# A nanobody against a DUF2093 protein

A tryptophan stands out from a helix of the target, a DUF2093 domain-containing protein from Asticcacaulis, and the binder, a nanobody, gathers around it. Every structure and change in binding described here is computed rather than measured.

Target sequence: MNMHSPPPLPDQAVLHYGDGEYTIMRPGKFVLCAVSGKRVPLEALRYWNPRSQEAFAGPEEAMQRWKSLNL

Starting nanobody: QVQLQESGGGLVQAGGSLRLSCTTSGLTSSIYMVSWFRQAPGEEREFVGAINLRDGSTDYADSVKGRFTISRDNAKNTFYLQMNSLKTEDTAVYYCAALTFTPGGRLSMQVYWGQGTQVTVSS

Folding the sequences together gives this model.
């Protein structure tokens, strides 16, 4: 069954990721890396997958996610 | 954009060897990783191996470790999958794929796939 997303942490932003840009759906200071769970400040956020709506701390996390998801 | 084309598939006897090629073109500077996958009839697509273009490291599925090797040519547009000690279980369509990040200040993820090349290992 599909699980509910956990509620955002205090100051956690919710973004909608597009190709090369994002829009802010809920204001905040950071998002979580989908692979490591680390906080990624919005000013440092560079890597995301628009299809899965996932953010990554770096390109290595995105590469690891790709191997596991068969994207 | 990136385009990929596989070649080198064919029929080979068990215990034999085959080398597949994956030629990349287009915006190849955007490629962070090249991976090989395979899919046998009636089965899900399976990861075979990958080369990380940022550090040159390689990774392989346990089923092929020690038998398959990924390498890159001097011009850096062609990637190879050297397949040794082939088994009938290696029979599949083999795909190369590239993980890219699009420039523009923020880097969204894109994946580009080749069309596939058939490998058939006979006993």
């Amino acid at each position: 069954m599909n699980m509910h997303s956990p509620p955002p942490l205090p100051d956690q932003a919710v973004l909608h990721y597009g190709d090369g840009e994002y829009t802010i759906m809920r204001p905040g200071k950071f998002v979580l890396c989908a692979v490591s769970g680390k906080r990624v400040p919005l000013e440092a956020l560079r890597y995301w997958n628009p299809r899965s709506q996932e953010a990554f701390a770096g390109p290595e996390e995105a590469m690891q996610r790709w191997k596991s998801l068969n994207l | 954009q990136v385009q990929l084309q596989e070649s080198g598939g064919g029929l080979v006897q068990a215990g034999g060897s085959l080398r597949l090629s994956c030629t990349t073109s287009g915006l190849t500077s955007s490629i962070y990783m090249v991976s090989w996958f395979r899919q046998a009839p009636g089965e899900e697509r399976e990861f075979v191996g990958a080369i990380n273009l940022r550090d040159g490291s390689t990774d392989y599925a346990d089923s092929v470790k020690g038998r398959f090797t990924i390498s890159r040519d001097n011009a850096k547009n062609t990637f190879y999958l050297q397949m040794n000690s082939l088994k009938t279980e290696d029979t599949a369509v083999y795909y190369c794929a590239a993980l890219t990040f699009t420039p523009g200040g923020r880097l969204s993820m894109q994946v580009y796939w080749g069309q596939g090349t058939q490998v058939t290992v006979s006993s």

Numbering is sequential along each chain, not by an antibody scheme. The tryptophan is the target's Trp66, in a helical stretch with Pro59, Ala62, Met63 and Lys67. Nearby, the nanobody's third binding loop, CDR3, pairs with the target's backbone at Arg46 and Trp48. Each mutant is made from the working design, the best nanobody so far, and compared with it.

## The helix face and the neighboring strand

The first mutant changes methionine 33 to tryptophan and leucine 107 to tyrosine. Met33, in CDR1, lies against the target's Met63, Trp66 and Lys67, while Leu107 pairs with the target's backbone and touches its Tyr47. Is the mutant a tighter or a looser binder?

Result: Tighter, by prediction, and it becomes the working design. Trp33 covers the target's Pro59, Glu60 and Met63, and Tyr107 keeps the pairing while adding side-chain contact with Arg46. Either larger ring may help by burying more surface.

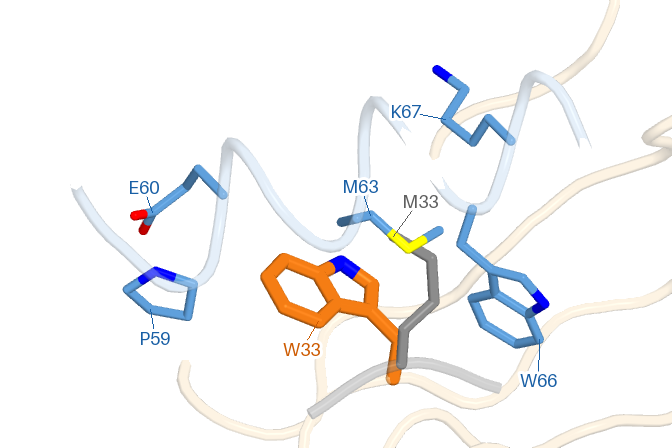
Methionine 33 to tryptophan near target Pro59, Met63 and Trp66, with the old side chain gray, the new one orange and target residues blue. Throughout, dashed lines are the polar contacts of just the one model drawn; the text goes by what most predictions agree on, which may be fewer bonds.

What do tyrosine 32 to phenylalanine, arginine 54 to glutamine and serine 108 to glycine do to affinity? Tyr32 rests on the target's Tyr47 and Pro59, Arg54 forms a salt bridge with its Glu60, and Ser108 hydrogen-bonds to its Gly20 backbone.

Result: Predicted affinity falls sharply. The complex cannot be modelled reliably, so although each substitution removes a polar group, none can be singled out.

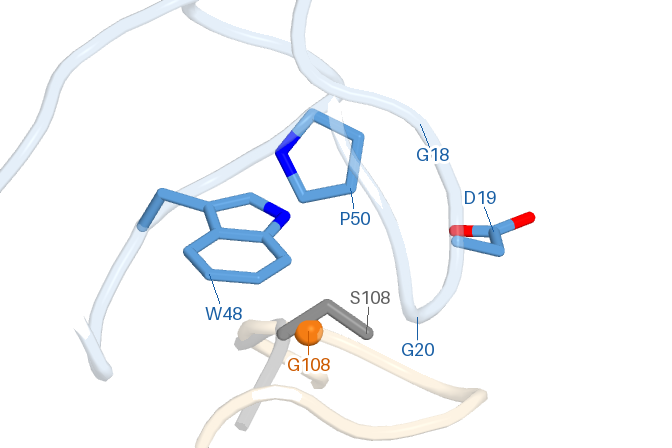
Serine 108 to glycine, near target Asp19, Gly20 and Trp48.

Trp33 lies on the target's Pro59, Glu60 and Met63, and Ser108 sits among its Asp19, Gly20, Trp48 and Pro50. Do tryptophan 33 to methionine and serine 108 to valine make a better binder?

Result: No, a worse one in the model. Met33 regains its original contacts, and Val108 fits serine's place but cannot hydrogen-bond through its side chain. The lost ring, the lost hydroxyl or both may be responsible.

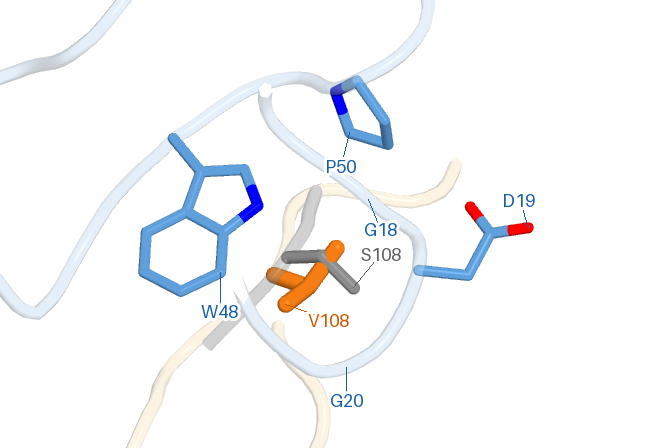
Serine 108 to valine, near target Gly20, Trp48 and Pro50.

## The CDR3 and CDR2 loops

The binder's Phe101 nestles among the target's Tyr47, Pro59 and Ala62. Would phenylalanine 101 to tyrosine raise or lower binding?

Result: It is expected to lower it greatly, and no dependable bound structure emerges. This largely nonpolar pocket probably offers neither room nor a partner for the added hydroxyl.

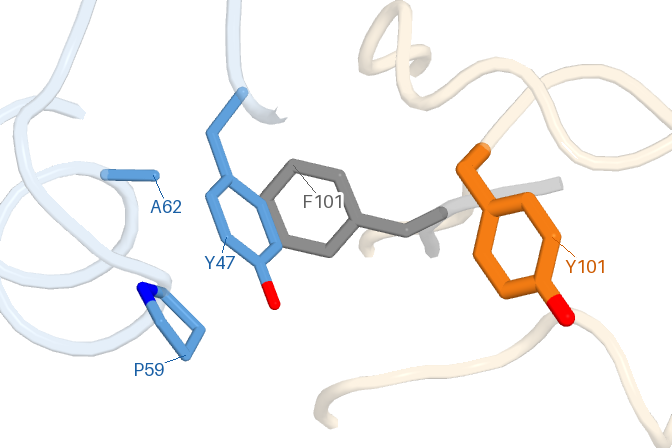
Phenylalanine 101 to tyrosine, beside target Tyr47, Pro59 and Ala62.

Along with Phe101 in that pocket, Arg106 leans on the target's Tyr22 and Trp48, and Tyr107 on its Arg46 and Tyr47. Do phenylalanine 101 to leucine, arginine 106 to serine and tyrosine 107 to glutamine help the binder stick?

Result: No, predicted binding is far worse, with no trustworthy placement on the target. Shrinking these side chains together plausibly strips away too much packing.

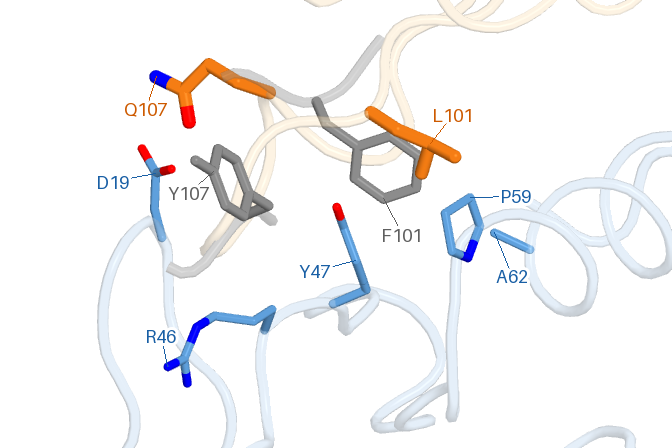
Phenylalanine 101 to leucine and tyrosine 107 to glutamine, near target Arg46, Tyr47 and Pro59.

Asp55, in the binder's CDR2, makes no lasting contact with the target. How does aspartate 55 to serine compare with the working design?

Result: It is predicted to underperform. Serine makes no lasting contact either, so the contacts do not explain the loss.

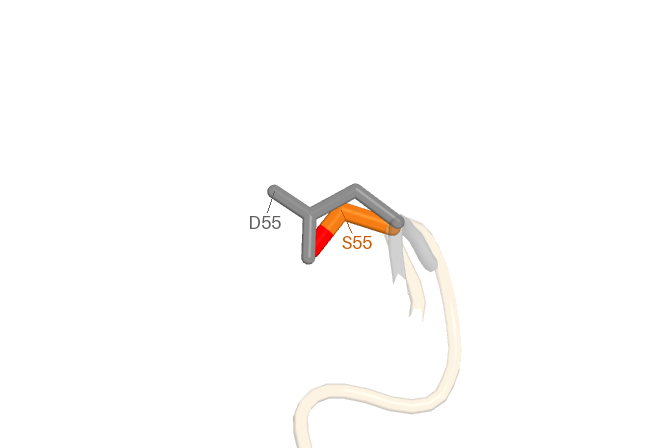
Aspartate 55 to serine, with no target residue close enough to draw.

## Around the target's Trp66

Ala97, at the base of CDR3, presses its methyl group against the target's Trp66. Does alanine 97 to glycine give a tighter or a looser binder?

Result: Tighter, as computed, and Gly97 joins the working design. Glycine only grazes the ring. Removing the methyl may let the tryptophan or the surrounding binder residues settle more comfortably.

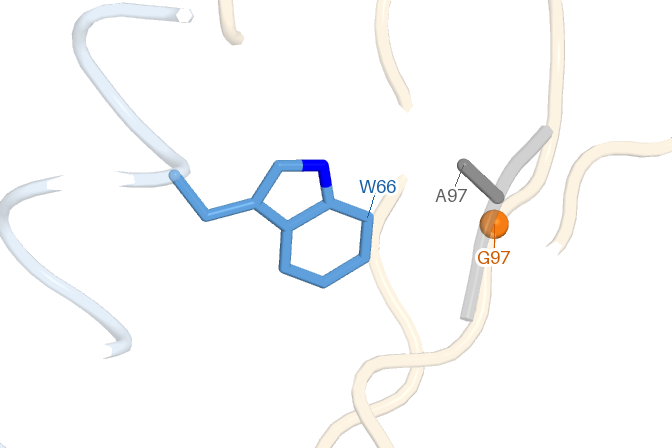
Alanine 97 to glycine, beside target Trp66.

The binder's Ser35 also touches the target's Trp66. What does serine 35 to asparagine do to affinity?

Result: It lowers predicted affinity steeply. Asn35 reaches the target's Met63 as well, but the binder's Tyr32 leaves Tyr47 and hydrogen bonding to the target's Asp19 shifts. A larger polar group probably fits poorly against this nonpolar surface.

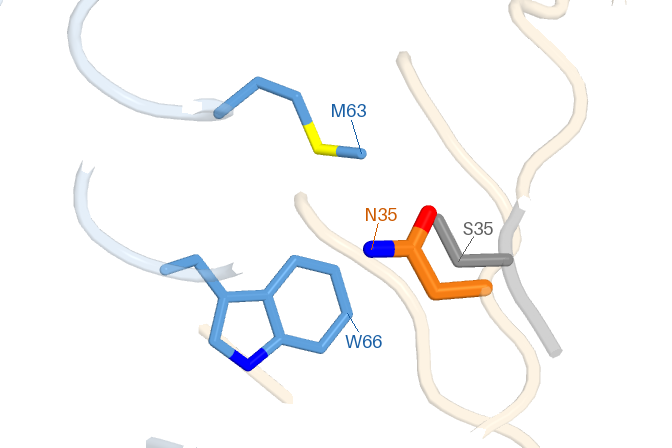
Serine 35 to asparagine, beside target Met63 and Trp66.

Gly97 skims the target's Trp66, and Arg106 lies along its Tyr22 and Trp48. Do glycine 97 to serine and arginine 106 to leucine make a better binder?

Result: No, a much worse one by prediction. Ser97 contacts the target's Trp66 while the binder's Trp113 loses it, and Leu106 keeps Trp48 but misses Tyr22. Crowding at 97 and shorter reach at 106 are both plausible causes.

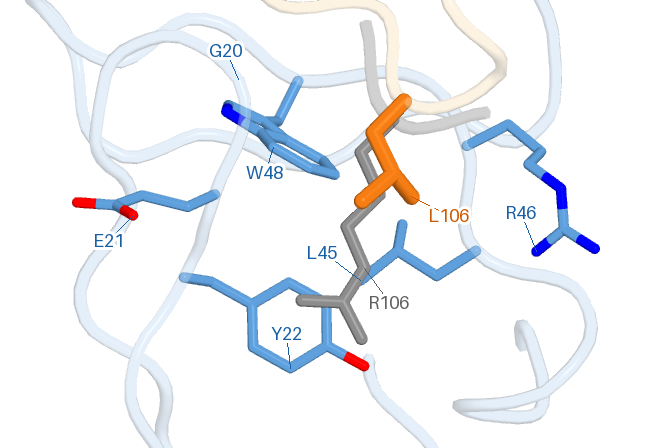
Arginine 106 to leucine, near target Tyr22, Arg46 and Trp48.

Tyr32 touches the target's Tyr47 and Pro59, Ser35 its Trp66, and Gly105 just brushes its Arg46. Would tyrosine 32 to tryptophan, serine 35 to alanine and glycine 105 to aspartate raise or lower binding?

Result: They raise it in the model, and all three are carried forward. Trp32 and Ala35 keep the same partners, and Asp105 makes a backbone hydrogen bond with the target's Arg46. That bond or the broader ring may contribute, and the gain comes despite losing the salt bridge from Arg54 to the target's Glu60.

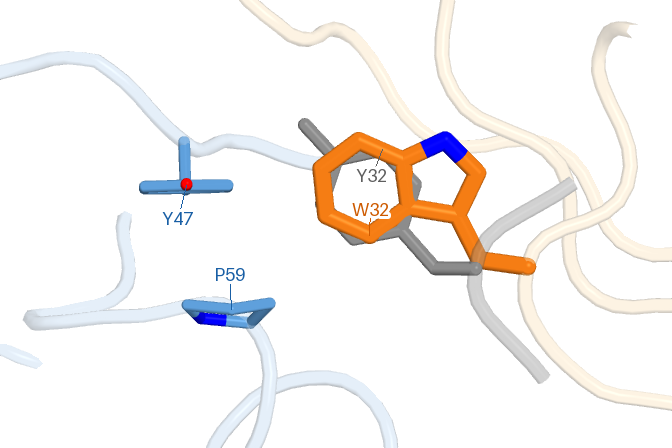
Tyrosine 32 to tryptophan, against target Tyr47 and Pro59.

The binder's Leu99 fits against the target's Met63 and Trp66. Does leucine 99 to isoleucine make it stick better?

Result: No, computed binding is far worse. Isoleucine touches the same residues, but the binder's Met109 loses the target's Ala62. Branching next to the backbone probably disturbs the packing.

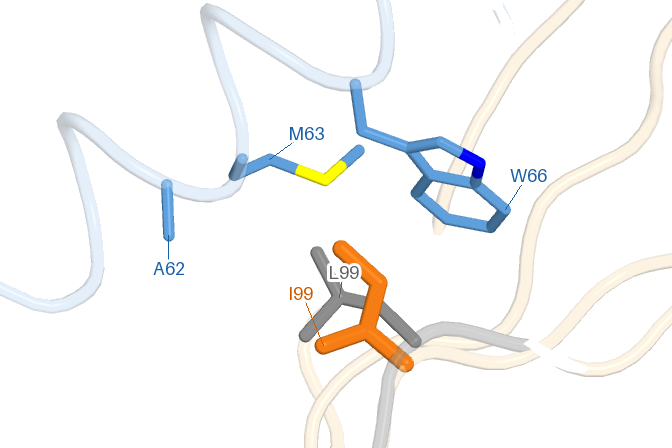
Leucine 99 to isoleucine, near target Ala62, Met63 and Trp66.

## Along CDR3

Tyr107 lies on the target's Arg46 and Tyr47, and its backbone hydrogen-bonds to Arg46 and Trp48. How does tyrosine 107 to proline compare with the working design?

Result: It is predicted to fall far behind. The pairing at this position disappears, only contact with Arg46 remains, and the binder's Phe101 loses the target's Ala62. Proline has no backbone NH to donate, which likely explains much of the loss.

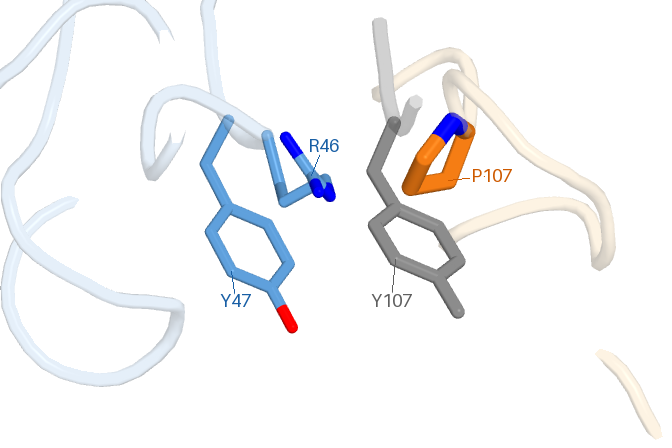
Tyrosine 107 to proline, beside target Arg46 and Tyr47.

Leu99 spans the target's Met63 and Trp66. Does leucine 99 to valine give a tighter or a looser binder?

Result: Much looser, by prediction. The shorter valine keeps Trp66 but misses Met63. Like isoleucine, it branches next to the backbone, suggesting that this spot needs leucine's shape as well as its greasiness.

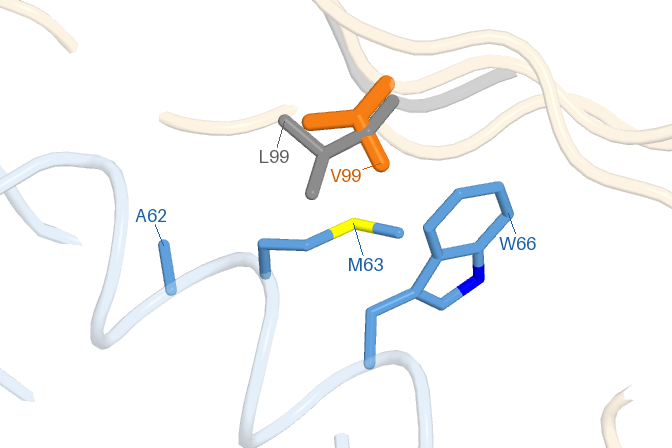
Leucine 99 to valine, near target Met63 and Trp66.

The binder's Gln110 hydrogen-bonds to the target's Arg51. What does glutamine 110 to tyrosine do to affinity?

Result: It raises predicted affinity, and Tyr110 enters the working design. It gives up Arg51 to hydrogen-bond with the target's Asp19 and rest on Pro50. An aromatic ring with a polar tip seems well suited to a proline next to a carboxylate.

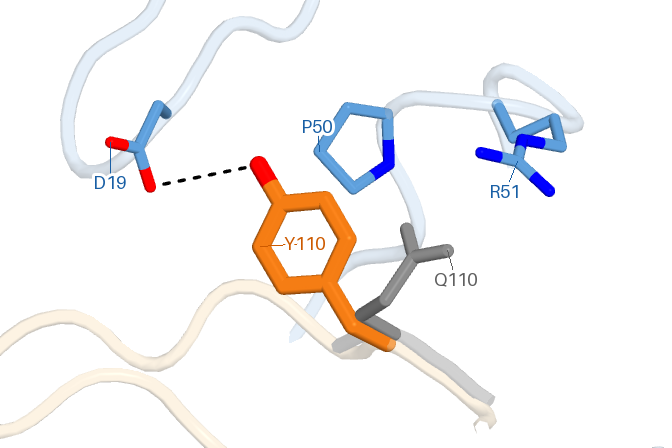
Glutamine 110 to tyrosine, among target Asp19, Pro50 and Arg51.

The binder's Ala98 has only marginal contact with the target's Trp66. Does alanine 98 to tyrosine make a better binder?

Result: No, the model gives a worse one. Tyrosine gains no real contact, so any cost may lie within the nanobody itself.

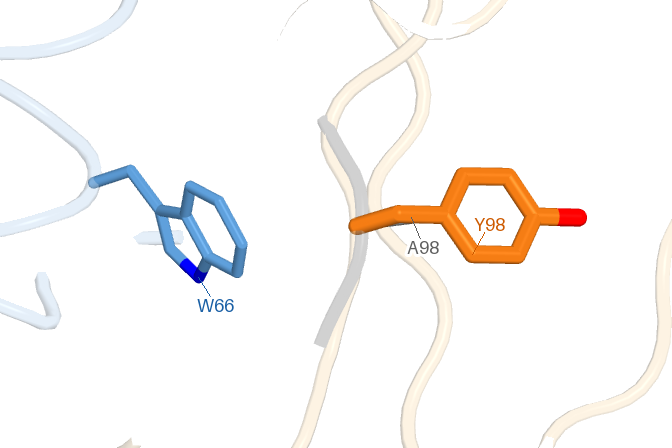
Alanine 98 to tyrosine, near target Trp66.

## Across the target's helix

Asp59, in CDR2, forms a salt bridge with the target's Lys67. Would aspartate 59 to glutamine raise or lower binding?

Result: Neither; predicted binding is about the same, and Asp59 stays. Glutamine hydrogen-bonds to the same lysine, so a neutral polar partner appears sufficient.

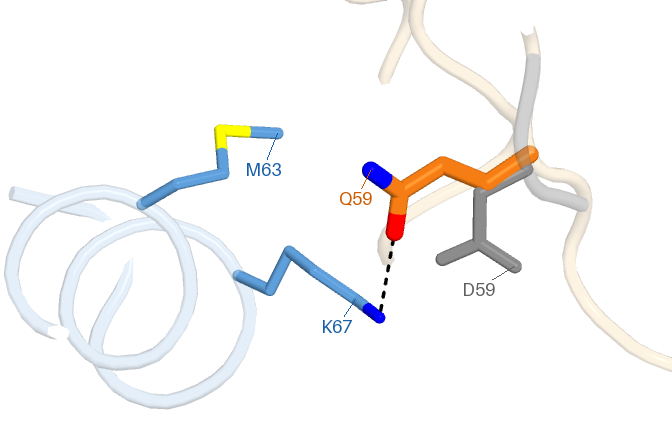
Aspartate 59 to glutamine, near target Met63 and Lys67.

The binder's Gly97 hardly meets the target's Trp66. Does glycine 97 to leucine improve sticking?

Result: No, predicted binding is much worse. Leucine scarcely touches the ring either, and the binder's Phe37 loses the target's Lys67. The bulk probably displaces its neighbors, consistent with glycine faring best here.

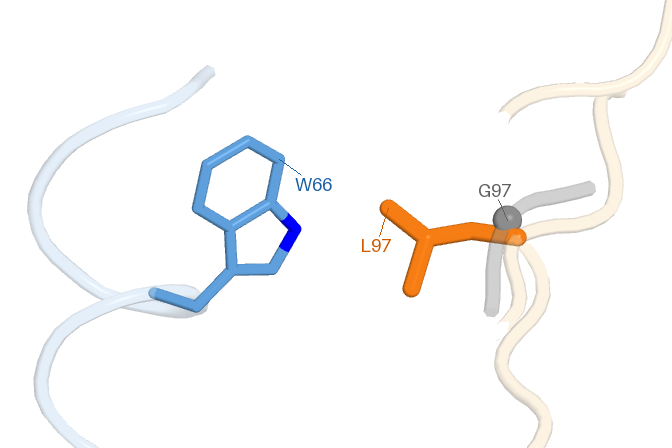
Glycine 97 to leucine, beside target Trp66.

The binder's Trp32 covers the target's Tyr47 and Pro59. How does tryptophan 32 to methionine compare with the working design?

Result: It underperforms in the calculation. Methionine keeps Pro59 but loses Tyr47, suggesting that a broad ring bridges them better than a slim chain.

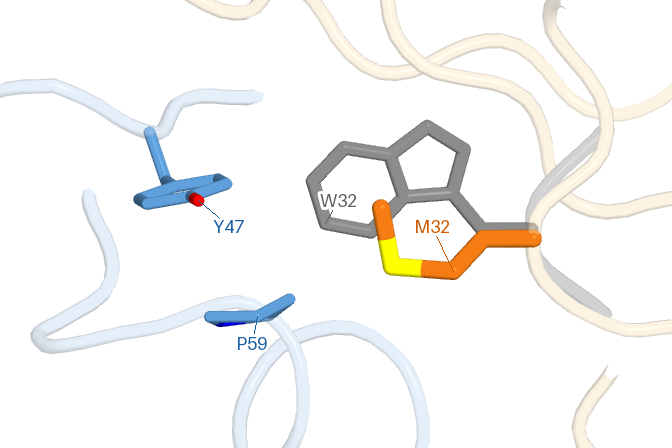
Tryptophan 32 to methionine, near target Tyr47 and Pro59.

The binder's Ala35 sits against the target's Trp66. Does alanine 35 to serine give a tighter or a looser binder?

Result: Neither; predicted affinity roughly matches, and Ala35 stays. Serine makes the same contact, so the earlier gain probably owes more to Trp32, Asp105 or both.

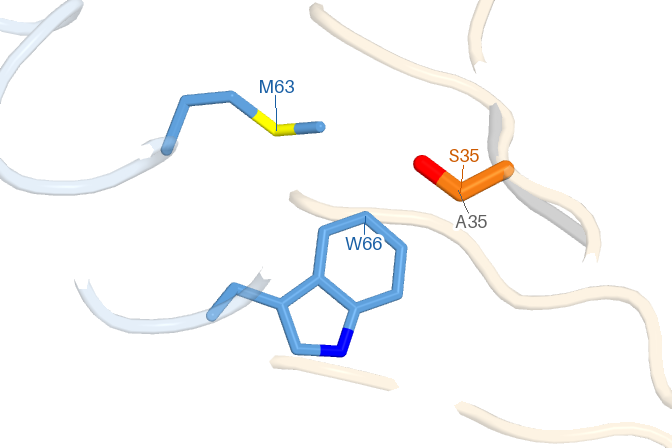
Alanine 35 to serine, near target Met63 and Trp66.

## What the target wants

The best design carries the substitutions to Trp32, Trp33, Ala35, Gly97, Asp105, Tyr107 and Tyr110. It is predicted to bind far better than the starting nanobody, with a confidently modelled interface.

Final nanobody: QVQLQESGGGLVQAGGSLRLSCTTSGLTSSIWWVAWFRQAPGEEREFVGAINLRDGSTDYADSVKGRFTISRDNAKNTFYLQMNSLKTEDTAVYYCGALTFTPGDRYSMYVYWGQGTQVTVSS

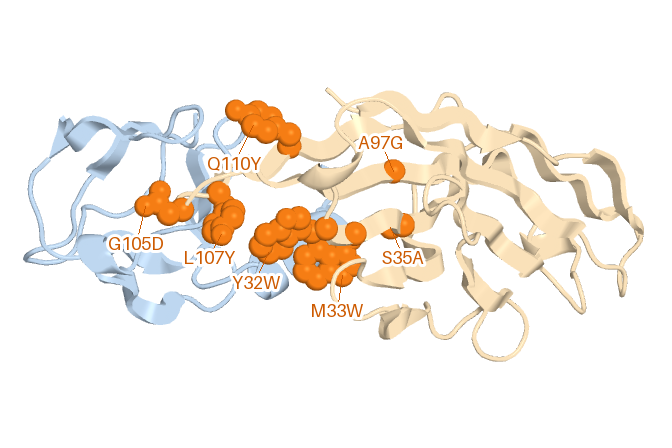
The final complex, with the target pale blue, the binder pale orange and side chains that differ from the start as orange spheres.

Around the target's Trp66, the predictions favor a close fit over added bulk: glycine at binder position 97, alanine or serine at 35, and leucine at 99. On the patch formed by the target's Tyr47, Pro59 and Ala62, they favor phenylalanine at 101 and a large ring at 32. Tryptophan at 33 and tyrosine at 107 also belong to the favored design, though their benefit appears only in combination.

Along the target's strand, the predictions favor intact backbone pairing from binder residues 107 and 109, and tyrosine at 110 to meet the target's Asp19 and Pro50. Arg106 and Ser108 are sensible to keep, although neither is tested alone. The target's Lys67 accepts either a charged or a neutral polar partner at 59.

The predictions disfavor larger side chains at 35, 97 and 98, branching next to the backbone at 99, a hydroxyl on the ring at 101, and proline at 107. They also favor keeping Asp55, even though it makes no steady contact with the target.